The target was the hemerythrin-like domain-containing protein from Gammaproteobacteria bacterium.

Target sequence: MTNNKPLIEWQEEILSVGIARMDETHREFIDLVNQLGMASDTQFHALFKMLLEHTVQHFKHENIAMEKSGFPPIIIHRNEHFRVLDKLKLLLLEIENGELDLARAFVCKYLPKWFPLHAETMDRALANHIKMSAMAGS

Starting minibinder sequence: MTEEEIRRELRRLAQAMEVFITVIFFLLLLLLDDDDDDDFDETDELKEEAKEIEDAMYDAYEGGDVERMRELMREGKELMVEIIEAYRERIARQ

Co-folded model of the target and the binder:
Amino acid sequence: MTNNKPLIEWQEEILSVGIARMDETHREFIDLVNQLGMASDTQFHALFKMLLEHTVQHFKHENIAMEKSGFPPIIIHRNEHFRVLDKLKLLLLEIENGELDLARAFVCKYLPKWFPLHAETMDRALANHIKMSAMAGS
Amino acid sequence: MTEEEIRRELRRLAQAMEVFITVIFFLLLLLLDDDDDDDFDETDELKEEAKEIEDAMYDAYEGGDVERMRELMREGKELMVEIIEAYRERIARQ
Repeated sequence: MTNNKPLIEWQEEILSVGIARMDETHREFIDLVNQLGMASDTQFHALFKMLLEHTVQHFKHENIAMEKSGFPPIIIHRNEHFRVLDKLKLLLLEIENGELDLARAFVCKYLPKWFPLHAETMDRALANHIKMSAMAGS
Repeated sequence: MTEEEIRRELRRLAQAMEVFITVIFFLLLLLLDDDDDDDFDETDELKEEAKEIEDAMYDAYEGGDVERMRELMREGKELMVEIIEAYRERIARQ
């Protein structure tokens, strides 16, 4: 039997942004991606819909945080999220038409590179802004 | 500069730096296209350099150091040029 490794491993010292709710949401995203990596063809559609729904809520919560904290580059951050969300939506249509290969490649090849980089750069910058804004409140 | 002018300048510089740093991170995501490998991992080195500039910016902001903020902006611009050149080289190979 081959060992199945997760597509993404949570590494606290690299991926934590220091805000519990963001870290929790990021771990949930990782768990869904890893489940998709192990999913059979019959399980894949439902899990992919769950990933899309989770991603929509993730973007919504970060958008609220960016607005409330006055995060100056909000437009750049949201546009990157929209780019990934639009890709997920298109891939879901492909799955509904019986084409899983494109969605599997996105989940197994693209997301394991994109998500850690996005989290430790763009989301880290948002988290740092939120923490700085809270300290300035005194 | 008066204290009020210093605080205003720090806020202006911090906002500009946050936008600038996010643009740098966006550009690094564009370099994510998967190539196989180079002898060094340019993306990781550029990423770590950008994160160091970000950390230093928040330290300078907290310390009220306008001149350090301006120096960090110049360093960020140099890093952005380096990232754009890396991107141009990737496109030229296609």

All structures and binding outcomes here were predicted, with no affinity measurements behind them.

## Variant 1

F25I and L29V altered the binder's first helix, where F25 touched target T121, M122 and A125, and L29 touched E80, L117, H118 and M122. Predicted affinity was far lower than for the starting design, which remained the incumbent. I25 lost A125, and V29 only grazed the target. The shorter, β-branched side chains probably filled this patch poorly.

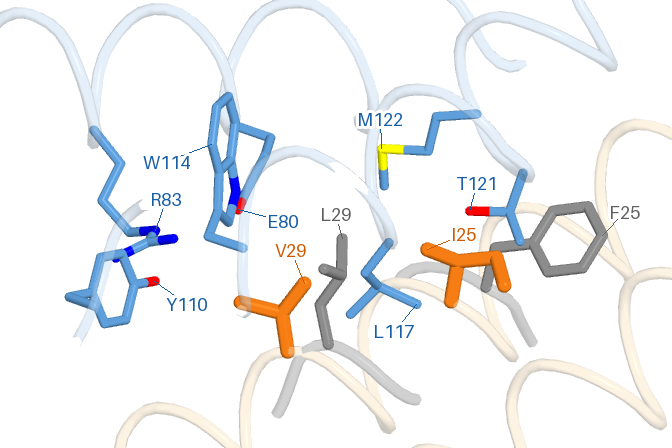
F25I and L29V near target L117, T121 and M122, with old side chains gray, new ones orange and target residues blue. Only one of the repeated predictions is pictured each time, with dashes for its possible hydrogen bonds; the text counts only contacts that most of the models share.

## Variant 2

F25M and L29N replaced the same residues, which shared target M122. The variant ranked far lower. M25 retained only T121 and N29 only L117, suggesting that a flexible chain and a small amide could not replace the original hydrophobic bulk.

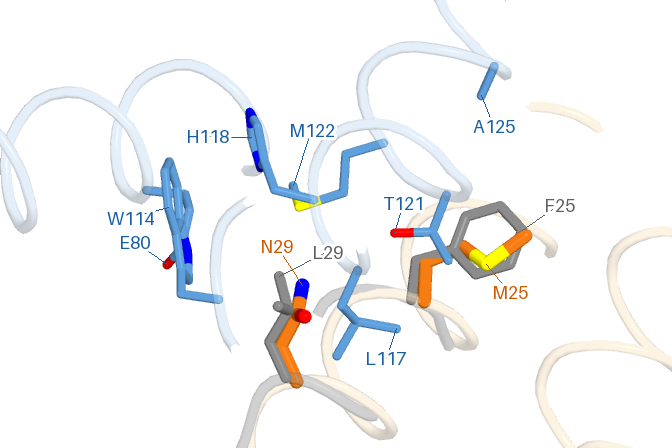
F25M and L29N near target L117, T121 and M122.

## Variant 3

R11Q, T22H and F26Y all lay in helix 1. R11 had no stable contact, T22 touched target P73 and I76, and F26 touched I76. The modelled interaction got stronger, and this variant became the incumbent. H22 added target F71, H77 and M122, hydrogen-bonding to H77; Y26 added E80, while Q11 stayed unengaged. Rings with polar groups plausibly suited this mixed surface, although no mutation was tested alone.

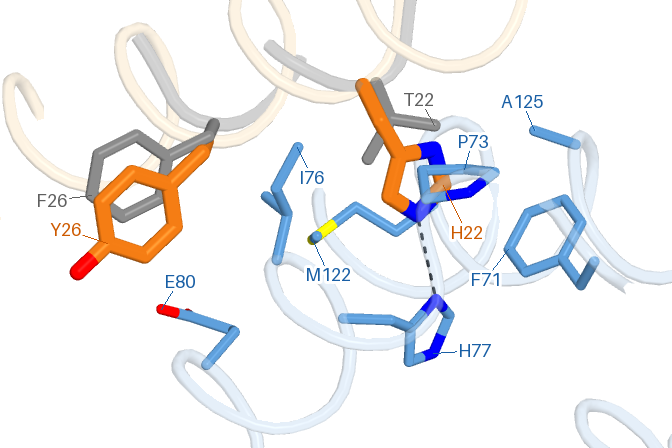
T22H and F26Y near target F71, P73, I76, H77 and E80.

## Variant 4

E18N replaced a helix 1 residue that touched target P72 and hydrogen-bonded to H129; Y61Q replaced a helix 2 ring resting on M132. Predicted affinity was lower. N18 touched only P73, and Q61 scarcely reached M132. Either loss could have been responsible.

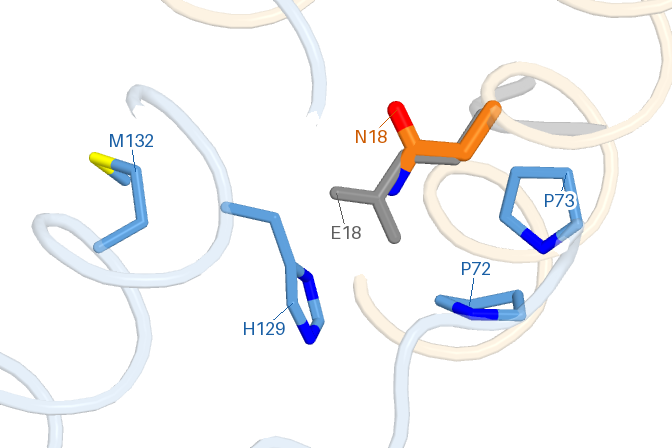
E18N near target P72, P73 and H129.

## Variant 5

E18T, F25L and Y26R changed residues contacting target P72/H129, T121/M122 and I76/E80, respectively. The modelled interaction got much weaker. T18 lost the H129 hydrogen bond, while L25 kept its partners and added L117. R26 formed a salt bridge with E80 but approached the positive R83. Binder L29 also lost E80, H118 and M122, so disturbed packing may have outweighed the new bridge.

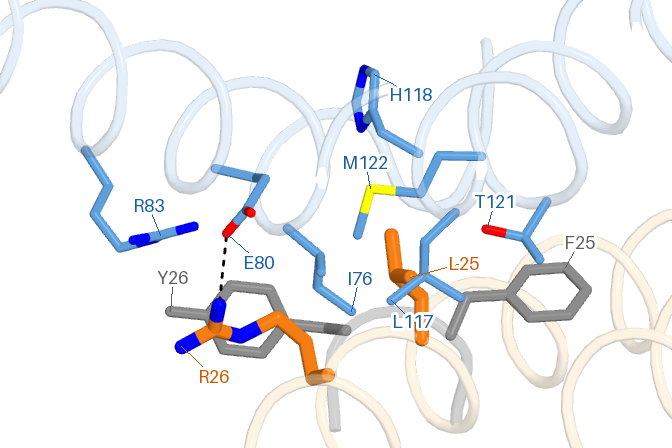
F25L and Y26R near target E80, R83, L117 and M122.

## Variant 6

H22K removed the ring lodged among target F71, P73, I76, H77 and M122, and K51T removed a helix 2 salt bridge to E120. This variant ranked far lower. No reliable binding pose emerged, so the contacts could not show which mutation mattered.

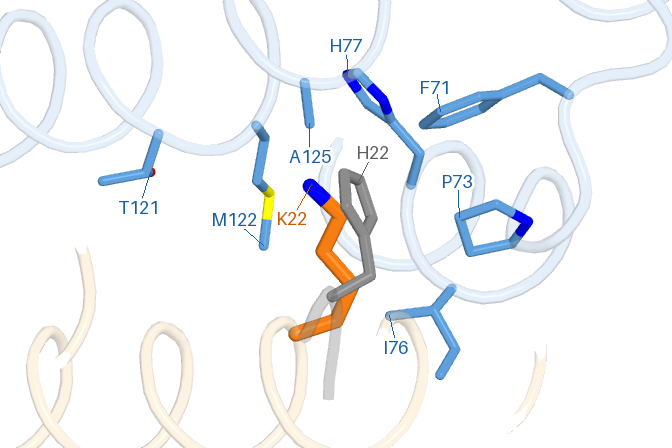
H22K with target F71, P73, I76, H77 and M122.

## Variant 7

Y58F and G63A lay in helix 2, where Y58 touched target N128 and M132 and G63 had no stable contact. Predicted affinity was essentially unchanged, and the incumbent stayed. F58 kept both partners and A63 gained none, suggesting that the ring sufficed at this stage.

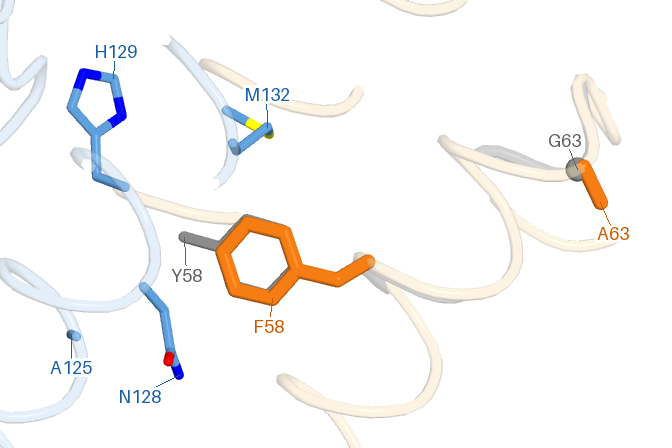
Y58F and G63A with target N128 and M132.

## Variant 8

A50G changed a helix 2 residue without stable contacts, and E54N changed one that touched target A125 and formed a salt bridge with R124. The variant ranked higher and became the incumbent. N54 kept only A125, and G50 made no contact. Elsewhere, binder D33 gained a salt bridge to target K87, and binder Y58 a hydrogen bond to the A125 backbone. The helices may have settled differently, since the local contacts did not explain the gain.

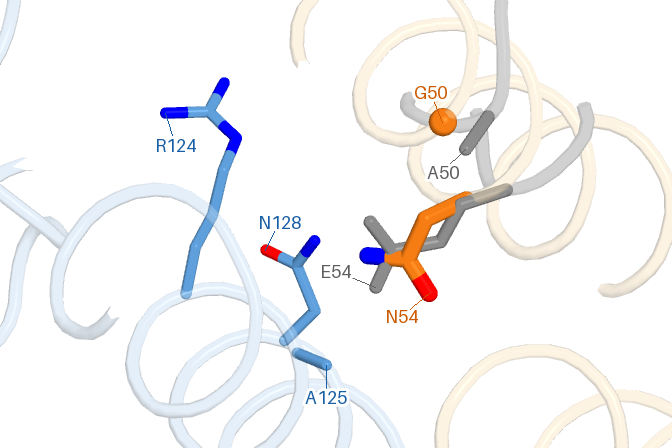
A50G and E54N with target R124, A125 and N128.

## Variant 9

E18A, L29H and R88Q were combined. E18 hydrogen-bonded to target H129, L29 touched E80, L117, H118 and M122, and R88 in helix 3 had no stable contact. The modelled interaction held roughly steady, leaving the incumbent in place. A18 merely brushed P72 and P73, whereas H29 kept leucine's partners, added W114 and hydrogen-bonded to H118. Gains and losses may have cancelled.

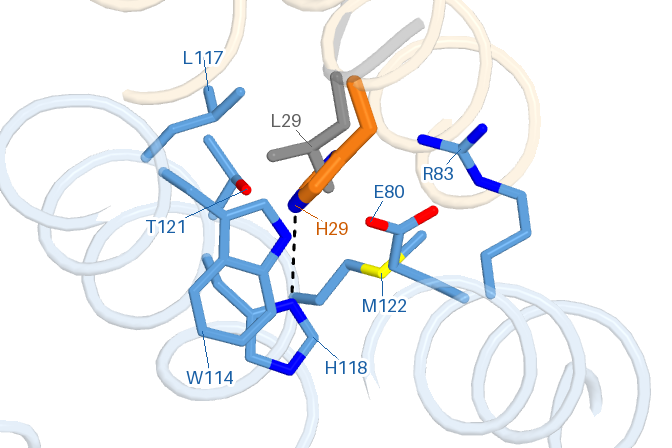
L29H near target E80, W114, L117, H118 and M122.

## Variant 10

L29H, at the same E80/L117/H118/M122 patch of the target, was paired with M69Q, at a helix 3 position without stable contacts. Predicted affinity was lower. H29 now hydrogen-bonded to E80 and missed M122, and binder L32 lost target L117. Histidine's fit may have depended on context, or M69Q may have disturbed the binder's fold.

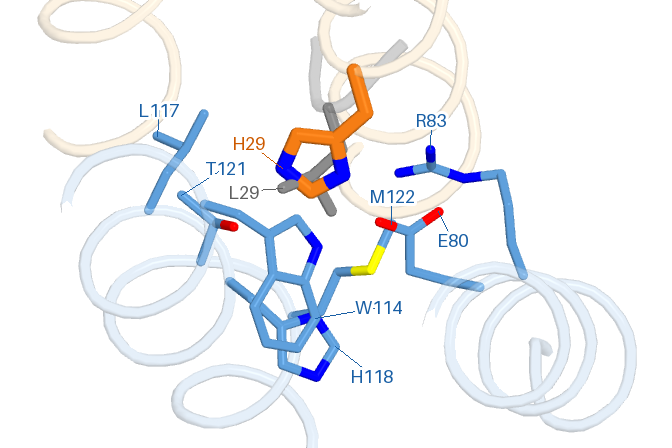
L29H near target E80, W114, L117 and H118.

## Variant 11

D33Q, D55W and Y58V spanned helices 1 and 2. D33 formed salt bridges with target R83 and K87, and D55 with R124; Y58 contacted A125, N128, H129 and M132. The variant ranked far lower. Q33 kept just a hydrogen bond to R83, W55 rested on R124, and V58 reached only N128. Losing both charge pairing and aromatic coverage was the likely cost.

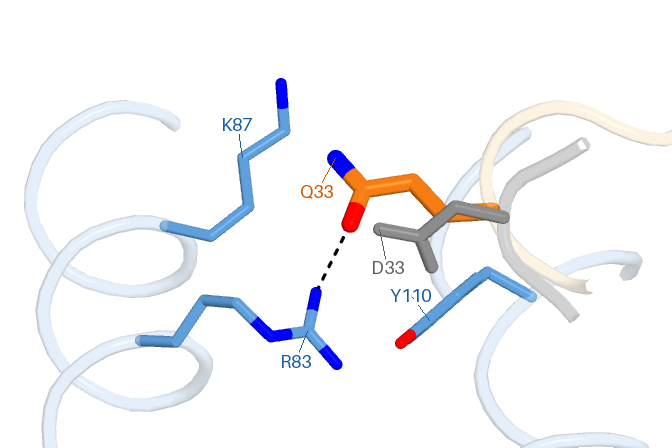
D33Q near target R83, K87 and Y110.

## Variant 12

E18M and Y58I replaced residues hydrogen-bonded to target H129 and the A125 backbone, respectively. The modelled interaction got weaker. M18 lay against P72, P73 and H129, and I58 against N128 and M132. Both hydrogen bonds disappeared, and nonpolar contact apparently did not compensate.

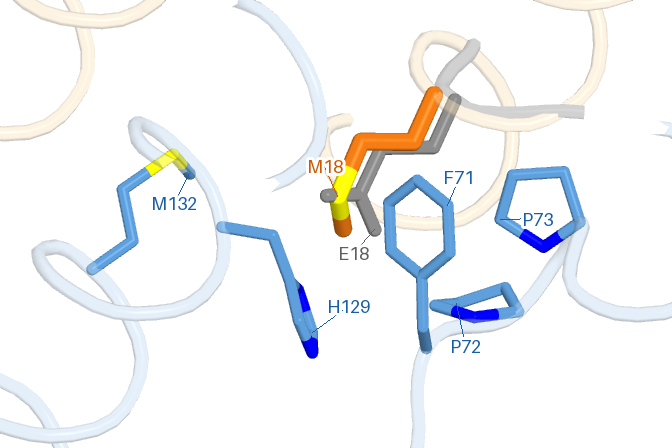
E18M near target P72, P73 and H129.

## Variant 13

K47E and D55N altered helix 2 residues that formed salt bridges with target E120 and R124, respectively. Predicted affinity was much lower. E47 placed a negative charge beside E120, while N55 kept a hydrogen bond to N128 but lost the bridge. Poorer charge complementarity probably contributed.

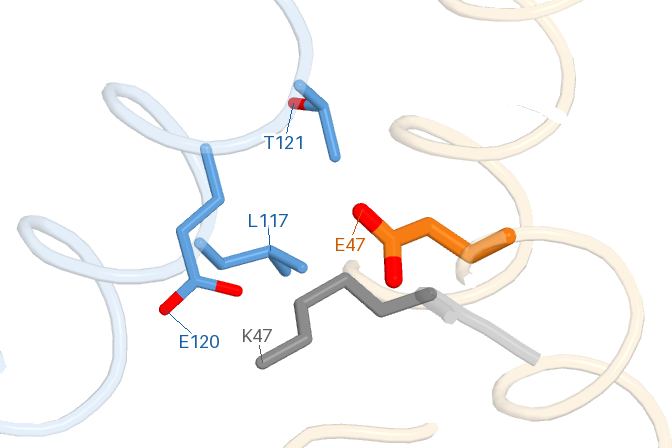
K47E near target L117, E120 and T121.

## Variant 14

E18N, E48A and E62D changed acidic residues: E18 hydrogen-bonded to target H129, E48 sat near the like-charged E120, and E62 touched M135. The variant ranked far lower. A48 removed the apparent repulsion and D62 kept M135, but N18 traded H129 for F71 and P73. Binder V19 and F25 also lost contacts, hinting at a shifted helix 1; the size of the drop remained unexplained.

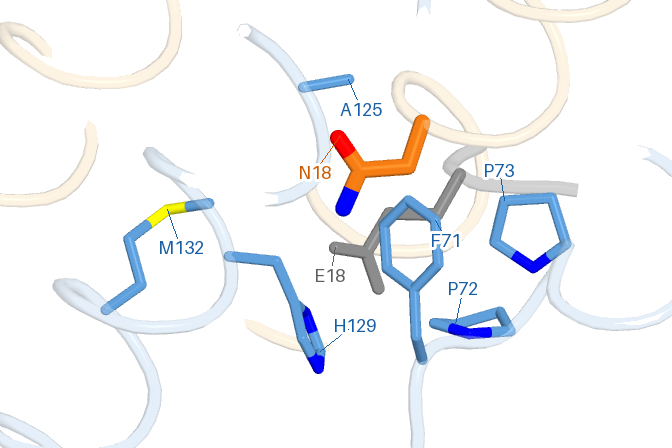
E18N near target F71, P73 and H129.

## Variant 15

Y26K replaced a ring touching target I76, N79, E80 and M122, and D37Q removed a helix 2 salt bridge to K113. The ranking was about level, and the incumbent was retained. K26 kept I76 and paired with E80, though close to R83; Q37 had no stable partner. The new salt bridge may have offset the losses.

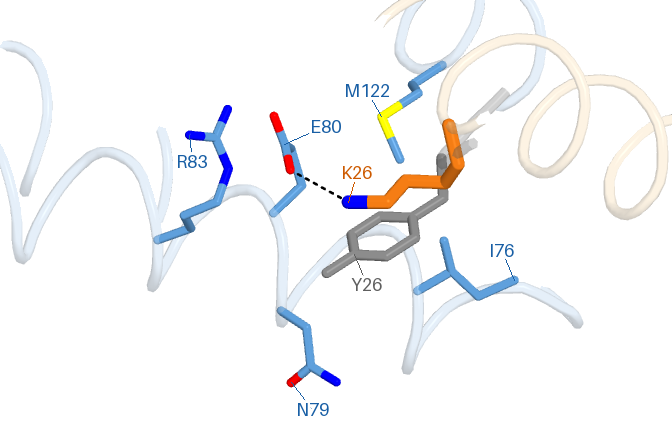
Y26K near target I76, E80 and R83.

## Variant 16

L30Y, L32N and K51N were introduced together. L30 touched target R83, L32 lay against K113, W114 and L117, and K51 formed a salt bridge with E120. The modelled interaction got weaker. Y30 hydrogen-bonded to E80, R83 and Y110, and N51 to the E120 backbone, but N32 disengaged. The new hydrogen bonds apparently did not repay the lost packing and salt bridge.

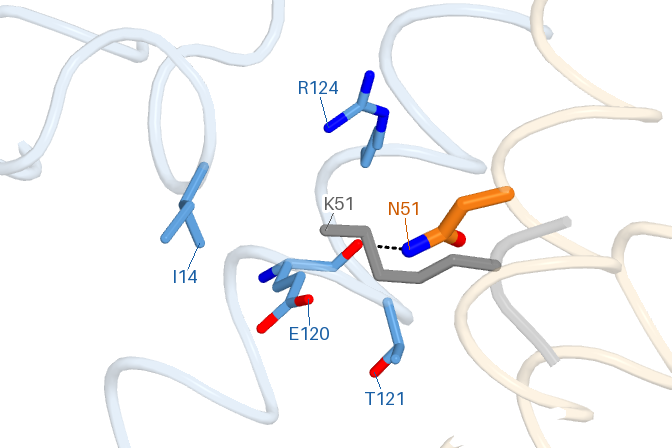
K51N near target E120, T121 and R124.

## Final design and target preferences

Variant 8 was the best overall, carrying R11Q, T22H, F26Y, A50G and E54N. It ranked higher than the start and had a confidently predicted interface.

Final sequence: MTEEEIRRELQRLAQAMEVFIHVIFYLLLLLLDDDDDDDFDETDELKEEGKEINDAMYDAYEGGDVERMRELMREGKELMVEIIEAYRERIARQ

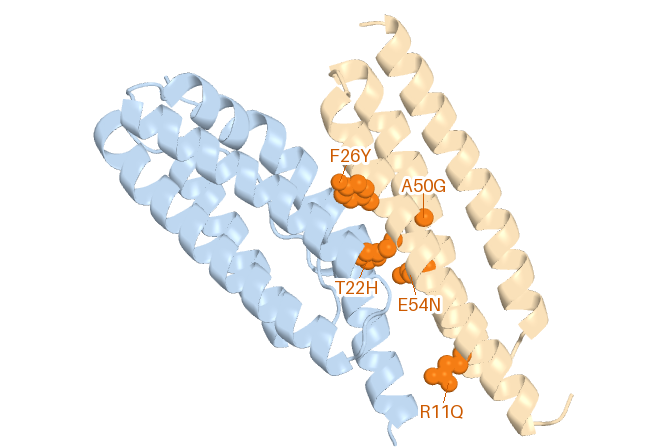
The final complex, with the target pale blue, the binder pale orange and side chains differing from the start as orange spheres.

The predictions favored bulky side chains along binder helix 1: histidine at 22 against target F71, P73 and H77, and hydrophobic F25, L29 and L32 across the surface from W114 to M122. Position 26 accommodated tyrosine or, in one combination, lysine beside target E80. On helix 2, they favored an aromatic residue at 58 against target N128 and M132.

Around this core, they favored acidic binder residues at 33 and 55, facing target R83/K87 and R124, and lysines at 47 and 51, facing E120. Binder E18 was generally worth keeping for target H129, although one alanine-containing variant held level. Not every salt bridge appeared necessary, as those from binder positions 37 and 54 were lost without a net penalty.

The changes to avoid were smaller side chains at 25, 29 or 32, aliphatic residues at 58, and a negative charge at 47. Because every variant combined mutations, these preferences for individual positions remained inferences.